A binder at this site had to cover exposed hydrophobic side chains while accommodating the acidic and basic groups around them, on a surface formed mostly of helix and strand. The target was a stress-response A/B barrel domain-containing protein from leotiomyceta, and the binder was an antibody Fv. All structures and changes in binding described here were computed, not measured.

Target sequence: MTTTGVMHLVLFKLKDSLTEEQVKEFCDDMLALKSLCVHHETREPYIINSSGGRDNSPEGAQGGFTHGFVVEFSNEEQRDYYVFKDPAHQAFVKKNSPRFDDVRVLDYTKSVY

Starting design: VH: QVQLQESGPGLVKPSETLSLTCTVSGFEEDMAFYHWVRQAPGKGLEWLGVIRIYFLPRYNTPFTSRLTISVDTSKNQFSLKLSSVTAADTAVYYCARSGYQPILHWGQGTLVTVSS VL: EIVLTQSPDFQSVTPKEKVTITCRASQSISRYLHWYQQKPDQSPKLLIKHASESVSGIPSRFSGSGSGTDFTLTINSLEAEDAATYYCQQSLNRIRTFGQGTKLEIK

Structure prediction before any mutation:
């Protein structure tokens, strides 16, 4: 019944004051969510794919955001669980929120225009 | 099941700061969005701003210089401070909650009168 | 800023009539438009979400339609308890806005 995945695009504006080690820790924590986030009902990981990195766009349209991440879910219910309820995601945000000044999110269902 | 209750003084003098607290009970486990909305007597609904735990709040444009929204997770509370009030700020103030659905849970509202 | 303009501002209606309320957005908001009902001295209540999706516990006589900039709330066979003020609200961006409201009264 669910036929298309949901893509969750997240841009972070990391603080200029972070050390290289702190930036690496932030990124490692974000990527680790793929294995740490498990659904409360199934007790299984539910993130299909996750990737990200530092901005290197030459166009000057990044608006001060420094890093981007893409997280893939099977459907909206799993995306909603991640966003609102997953305790590993909550712990990530609590730990790392002092390290960024802003976040920008855009979500879409594949092939829905 | 989720319940929101506004509390704070019902009367505030002009030029002072209006301060309200919203206490959330019943359902507490997530990173929902918490809103303040007001309604002047006989007027429509006016959205003031929103906060999500650990993120910076967002404010409606006319209020960016006067409004502060904050959260205290240890008490399941979020609050509103509106500085430099005038009679135009007299309204019923609602706190509200949204998640993956639009705003669904509303407090009862509390009337705040700015006495000139 | 996304401005929502409702029409009409006020309507006096007879029970069992079909009532239509419109909401027009100053720019496209896709389907991110919601309808609320507010009775005197009460908090708003969500009626319709995402332009046309039903809400649990809301009578089936309420329906919504539209996308983009033009939206409609329809009450099929109005009941006396439907006397209230109705608001549209957009959630496309971080800053939400409400329409100015439509007041329905029973003749």
């Amino acid at each position: 019944m669910t036929t298309t995945g949901v893509m969750h695009l997240v841009l972070f504006k990391l603080k200029d004051s972070l050390t290289e080690e702190q930036v690496k820790e932030f990124c490692d924590d974000m990527l680790a969510l793929k294995s740490l986030c498990v659904h409360h009902e199934t007790r299984e990981p539910y993130i299909i794919n996750s990737s990200g990195g530092r901005d290197n766009s030459p166009e000057g349209a990044q608006g001060g955001f420094t890093h981007g991440f893409v997280v893939e879910f099977s459907n909206e219910e799993q995306r909603d669980y991640y966003v609102f309820k997953d305790p590993a995601h909550q712990a990530f945000v609590k730990k790392n929120s002092p390290r960024f000044d802003d976040v920008r999110v855009l979500d879409y269902t594949k092939s829905v225009y | 099941q989720v319940q929101l209750q506004e509390s704070g003084p019902g009367l505030v003098k002009p030029s002072e700061t209006l301060s309200l607290t919203c206490t959330v009970s019943g359902f507490e486990e997530d990173m929902a969005f918490y809103h303040w909305v007001r309604q002047a007597p006989g007027k429509g609904l006016e959205w003031l701003g929103v906060i999500r735990i650990y993120f910076l709040p967002r404010y409606n444009t006319p209020f960016t210089s006067r409004l502060t929204i904050s959260v205290d997770t240890s008490k399941n509370q979020f609050s509103l401070k509106l500085s430099s009030v005038t009679a135009a700020d007299t309204a019923v103030y609602y706190c509200a909650r949204s998640g993956y659905q639009p705003i669904l849970h509303w407090g009862q509202g509390t009337l705040v009168t700015v006495s000139s | 800023e996304i401005v929502l303009t409702q029409s009409p501002d006020f309507q006096s209606v007879t029970p069992k009539e079909k009532v239509t309320i419109t909401c027009r957005a100053s720019q496209s908001i896709s389907r991110y438009l919601h309808w609320y009902q507010q009775k005197p001295d009460q908090s708003p209540k969500l009626l319709i979400k995402h332009a046309s999706e039903s809400v649990s516990g809301i009578p089936s006589r309420f329906s919504g339609s539209g996308s983009g900039t033009d939206f409609t709330l329809t009450i099929n066979s109005l009941e006396a308890e439907d006397a209230a003020t109705y608001y549209c609200q957009q959630s496309l961006n971080r800053i939400r806005t409400f329409g100015q409201g439509t007041k329905l009264e029973i003749k």

Heavy- and light-chain residues carry the prefixes H: and L: and are numbered sequentially along each chain; target residues have no prefix. Initially, H:Met31, H:Phe33, H:Tyr54, H:Phe55 and H:Tyr100 covered a patch comprising Phe84, Val93, Phe100 and Val103, while H:Arg58 and L:Arg94 both paired with Asp102. Each step was made from, and compared with, the best design so far, termed the reference.

Step 1, H:Gly99 to Tyr with L:Arg94 to Tyr, was predicted to be unfavorable for binding. H:Tyr99 packed against Phe84, but H:Phe33 lost its own packing there. L:Tyr94 rested on Val103 and gave up the salt bridge to Asp102, a loss that may have outweighed new hydrogen bonds to Ser97 and Asp80 elsewhere.

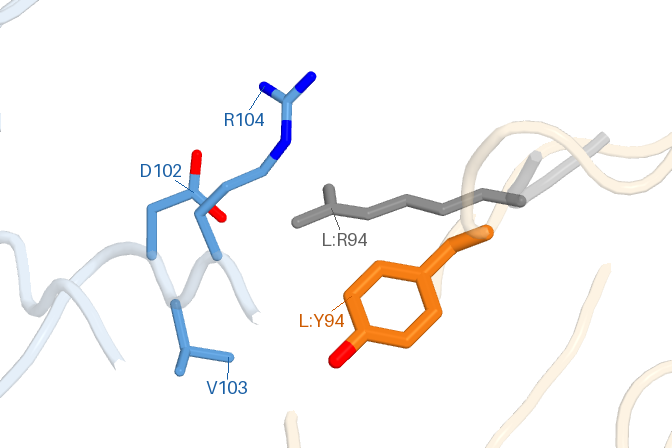
L:Arg94 to Tyr, with the old side chain gray, the new one orange, and target residues Asp102, Val103 and Arg104 blue. Here and below, any dashes link polar atoms that lie close in one sampled model; some don't hold up in repeat predictions, and the text doesn't count them.

With H:Ala32 to Phe and H:Arg52 to Met in step 2, predicted binding fell steeply. In the reference, H:Ala32 grazed Phe84 and H:Arg52 donated a hydrogen bond to the Val83 backbone. The variant could not be placed reliably on the target, so the effects of added bulk and lost polarity remained unresolved.

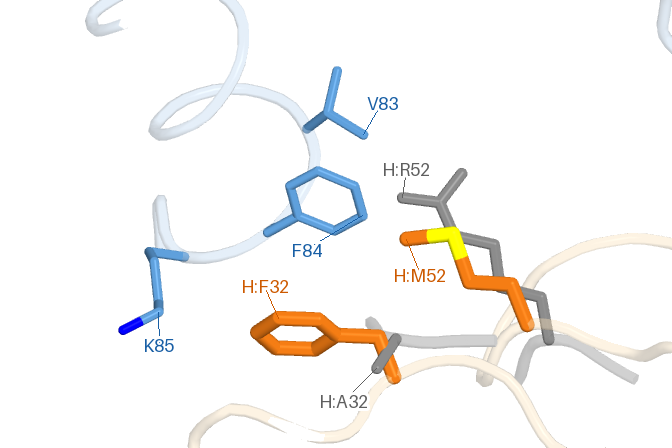
H:Arg52 to Met and H:Ala32 to Phe, near Val83, Phe84 and Lys85.

The step 3 variant, H:Tyr54 to Gln with H:Tyr100 to Trp, showed much poorer modelled binding. H:Tyr54 had lain against Val93 and Lys94, and H:Tyr100 against Asp80 and Phe84. No dependable complex emerged; glutamine may have offered too little nonpolar surface, or tryptophan too much bulk.

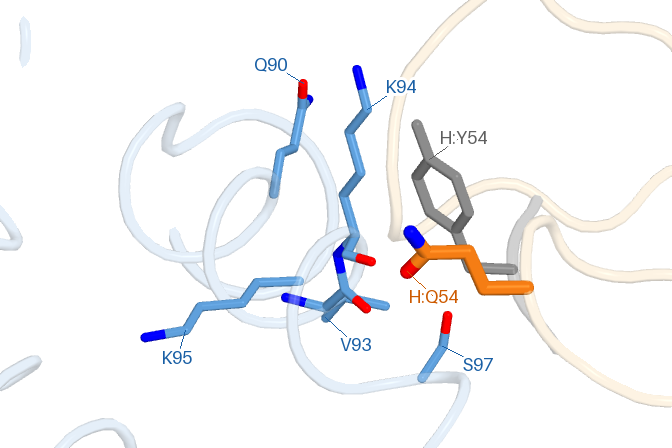
H:Tyr54 to Gln, overlaid on the reference pose near Val93, Lys94 and Ser97.

In step 4, H:Arg52 to Glu with H:Gly99 to Lys had a strongly unfavorable computed effect. Glutamate could not donate arginine's hydrogen bond to Val83, and lysine added a long, charged chain where glycine had just reached Phe84. Either could have contributed, but the binding geometry was uncertain.

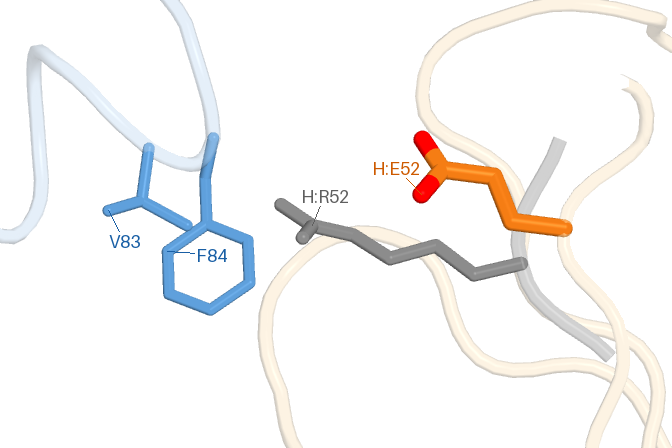
H:Arg52 to Glu, beside Val83 and Phe84.

Step 5 combined H:Arg52 to Ile with L:Arg94 to Tyr, and expected binding dropped sharply. The groups that had bonded to Val83 and Asp102 were both removed, and no clear orientation was found. Since L:Tyr94 had still allowed a defined complex in step 1, the isoleucine plausibly added to the damage.

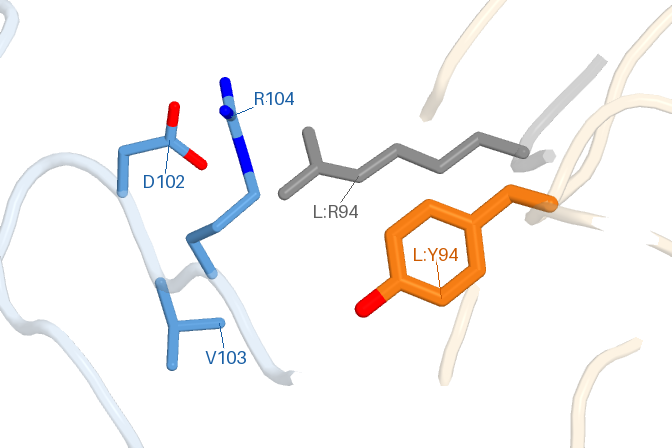
L:Arg94 to Tyr, overlaid on the reference pose near Asp102, Val103 and Arg104.

The step 6 variant, H:Arg52 to Tyr with H:Tyr100 to Ile, displayed far weaker predicted binding. A rigid ring replaced the flexible arginine by Val83, and a shorter, branched chain replaced the ring on Asp80 and Phe84. Without a trustworthy structure, neither change could be singled out.

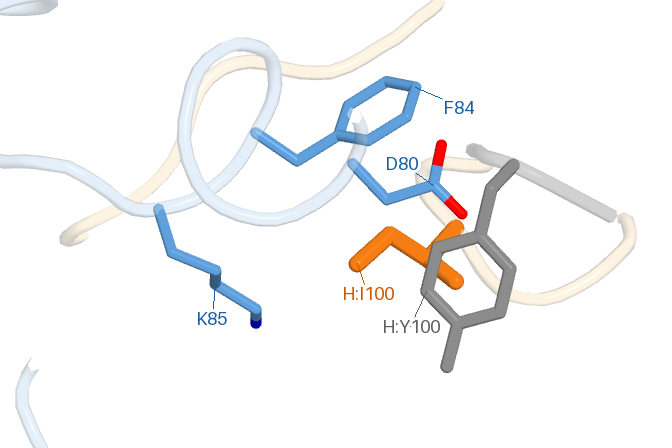
H:Tyr100 to Ile, with Asp80, Phe84 and Lys85.

Step 7, H:Arg58 to His alone, was computed to favor binding and became the reference. This CDR-H2 position lost its salt bridge to Asp102 and kept no steady contact. However, H:Met31 gained packing on Phe84, and H:Tyr54 a backbone hydrogen bond to Ser97. With L:Arg94 already engaging Asp102, a second arginine may have added little while constraining the loop.

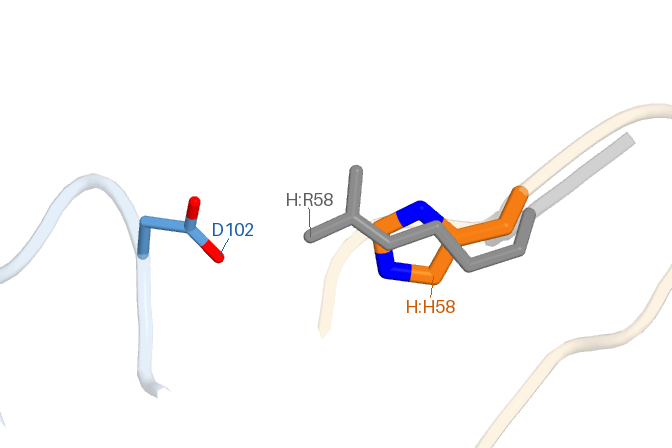
H:Arg58 to His, near Asp102.

After H:Phe33 to Thr and H:Tyr54 to Val in step 8, modelled binding went down steeply. H:Phe33 had only brushed Phe84, whereas H:Tyr54 had covered Val93 and Lys94. The variant's placement was unreliable, but two small side chains probably filled the interface less well than two rings.

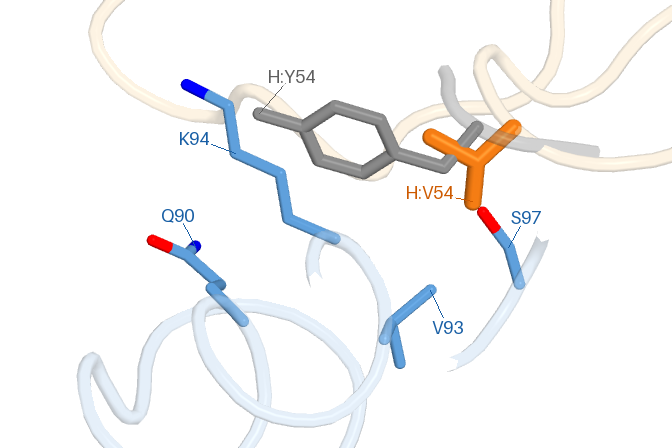
H:Tyr54 to Val, with Gln90, Val93, Lys94 and Ser97.

The step 9 variant, H:Asp30 to His with H:Arg52 to Tyr, gave much poorer computed binding. H:Asp30 had made only glancing contact with Gln90, while H:Arg52 had still bonded to Val83. As in step 6, no credible complex formed, casting suspicion on the shared tyrosine without isolating it.

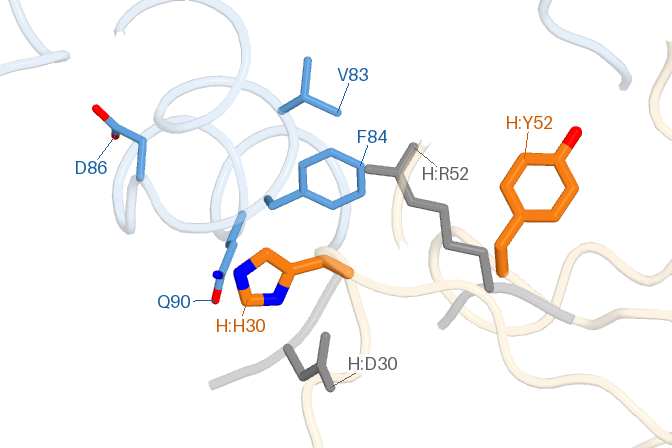
H:Asp30 to His and H:Arg52 to Tyr, overlaid on the reference pose near Val83, Phe84, Asp86 and Gln90.

For step 10, H:Ala32 to Val with H:Arg52 to Leu, the predicted effect was highly unfavorable. Like step 2, it enlarged the residue beside Phe84, put a nonpolar chain by the Val83 backbone, and left the binding mode undefined. Crowding or an unsatisfied backbone carbonyl could have been responsible.

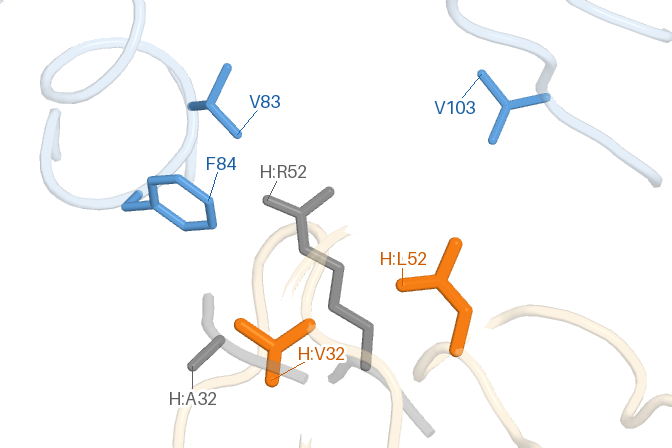
H:Arg52 to Leu and H:Ala32 to Val, with Val83, Phe84 and Val103.

With H:Glu29 to Lys and H:Tyr100 to Lys in step 11, predicted binding rose, and both changes were kept. H:Lys29 retained the backbone hydrogen bond to Gln90. In CDR-H3, where tyrosine had packed on Asp80 and Phe84, H:Lys100 lay along Asp80 and formed a salt bridge with it. L:Asn93 also gained a hydrogen bond to Arg104, while H:Met31 lost its Phe84 packing. The new charge pair offered a plausible explanation, although neither change was tested alone.

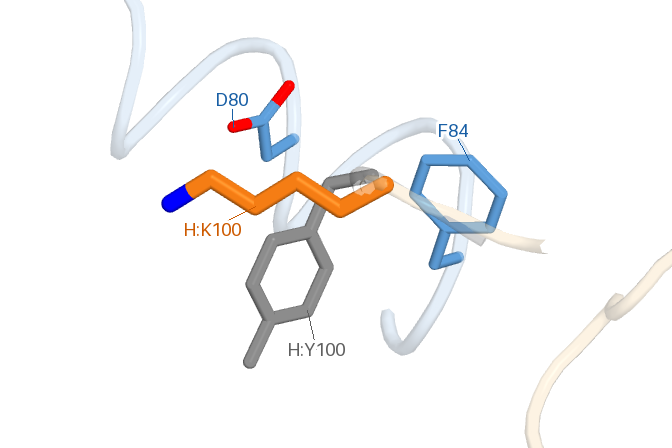
H:Tyr100 to Lys, beside Asp80 and Phe84.

The step 12 variant, H:Ala32 to Gly with H:Leu104 to Gly, showed poorer modelled binding. Neither original residue had a steady target contact, and of the glycines only H:Gly32 grazed Phe84. The contacts did not explain the decline.

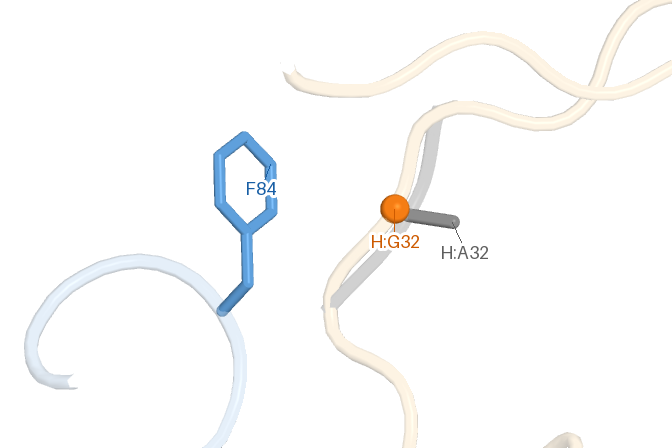
H:Ala32 to Gly, near Phe84.

Step 13, H:Arg52 to Asn with H:Leu104 to Gly, had a favorable computed effect and supplied the new reference. Neither new residue held a steady target contact, so the hydrogen bond to Val83 proved dispensable here. H:Tyr54 left Lys94 and Ser97 for Phe100 and Val103, H:Phe55 released Phe100, and H:Met31 regained its packing on Phe84. A small polar residue may have let CDR-H2 settle differently over the hydrophobic patch, though a contribution from H:Gly104 could not be excluded.

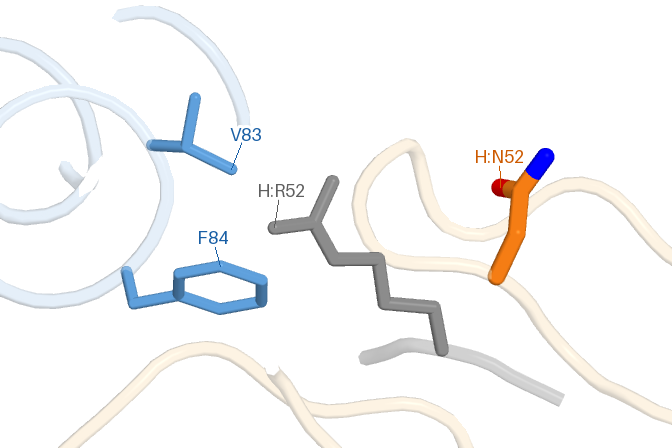
H:Arg52 to Asn, with Val83 and Phe84.

Following H:Asp30 to Met and H:His58 to Asn in step 14, expected binding stayed about level, and the reference stood. Methionine exchanged the Lys85 salt bridge for added packing on Phe84, and H:Lys29 lost its bond to Gln90. H:Asn58 made no steady contact where histidine had skimmed Asp102. Gains and losses appeared to cancel.

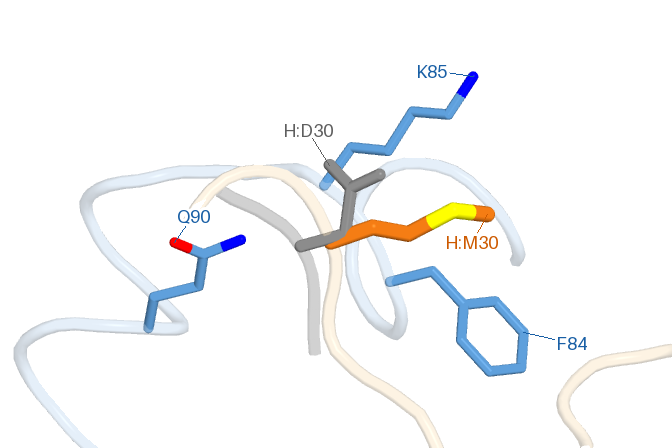
H:Asp30 to Met, near Phe84, Lys85 and Gln90.

The step 15 variant, H:Asp30 to Tyr with H:Ile53 to Phe, showed far poorer predicted binding. H:Tyr30 still lay against Lys85 but lacked the salt bridge, and H:Phe53 packed on Val83 and Phe84, which isoleucine had only lightly touched. Because step 14 had tolerated losing that bridge, poorly accommodated aromatic bulk seemed a likelier cause.

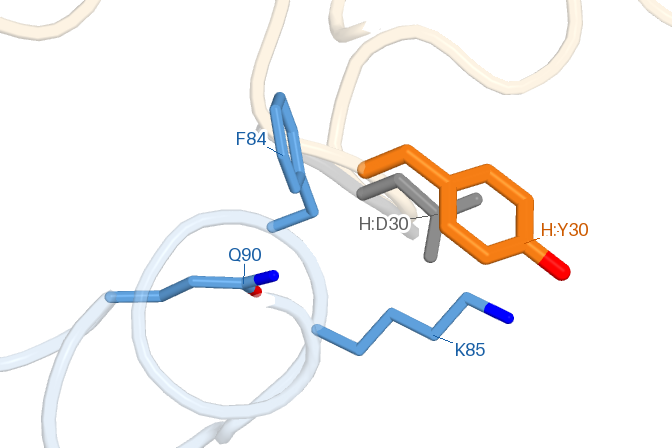
H:Asp30 to Tyr, near Phe84, Lys85 and Gln90.

The best design was that of step 13, predicted to bind far better than the start and modelled with a confident interface. It carried H:Glu29 to Lys, H:Arg52 to Asn, H:Arg58 to His, H:Tyr100 to Lys and H:Leu104 to Gly.

Final design: VH: QVQLQESGPGLVKPSETLSLTCTVSGFEKDMAFYHWVRQAPGKGLEWLGVINIYFLPHYNTPFTSRLTISVDTSKNQFSLKLSSVTAADTAVYYCARSGKQPIGHWGQGTLVTVSS VL: EIVLTQSPDFQSVTPKEKVTITCRASQSISRYLHWYQQKPDQSPKLLIKHASESVSGIPSRFSGSGSGTDFTLTINSLEAEDAATYYCQQSLNRIRTFGQGTKLEIK

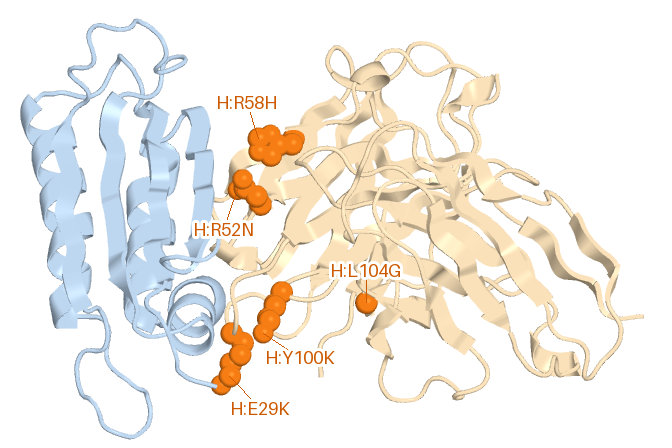
The final complex, with the target pale blue, the binder pale orange, and side chains that differ from the start as orange spheres.

Overall, the predictions favored a hydrophobic center bordered by complementary charges. H:Met31 covered Phe84, Gln90 and Val93, while the large side chains of H:Tyr54, H:Phe55 and H:Leu56 together spanned Val93, Phe100, Val103 and Val105. Backbone hydrogen bonds tied H:Lys29 to Gln90 and H:Met31 to Phe84. At the rim, the favored design set the cations H:Lys100 against Asp80 and L:Arg94 against Asp102, and the acid H:Asp30 against Lys85, where methionine also appeared tolerable. The models preferred histidine to a second arginine at H:58, and small, polar asparagine at H:52. On the less certain evidence of paired changes, they disfavored hydrophobic, aromatic or acidic residues at H:52, replacement of H:Ala32, loss of the H:Tyr54 ring, and new rings at H:30 and H:53 together.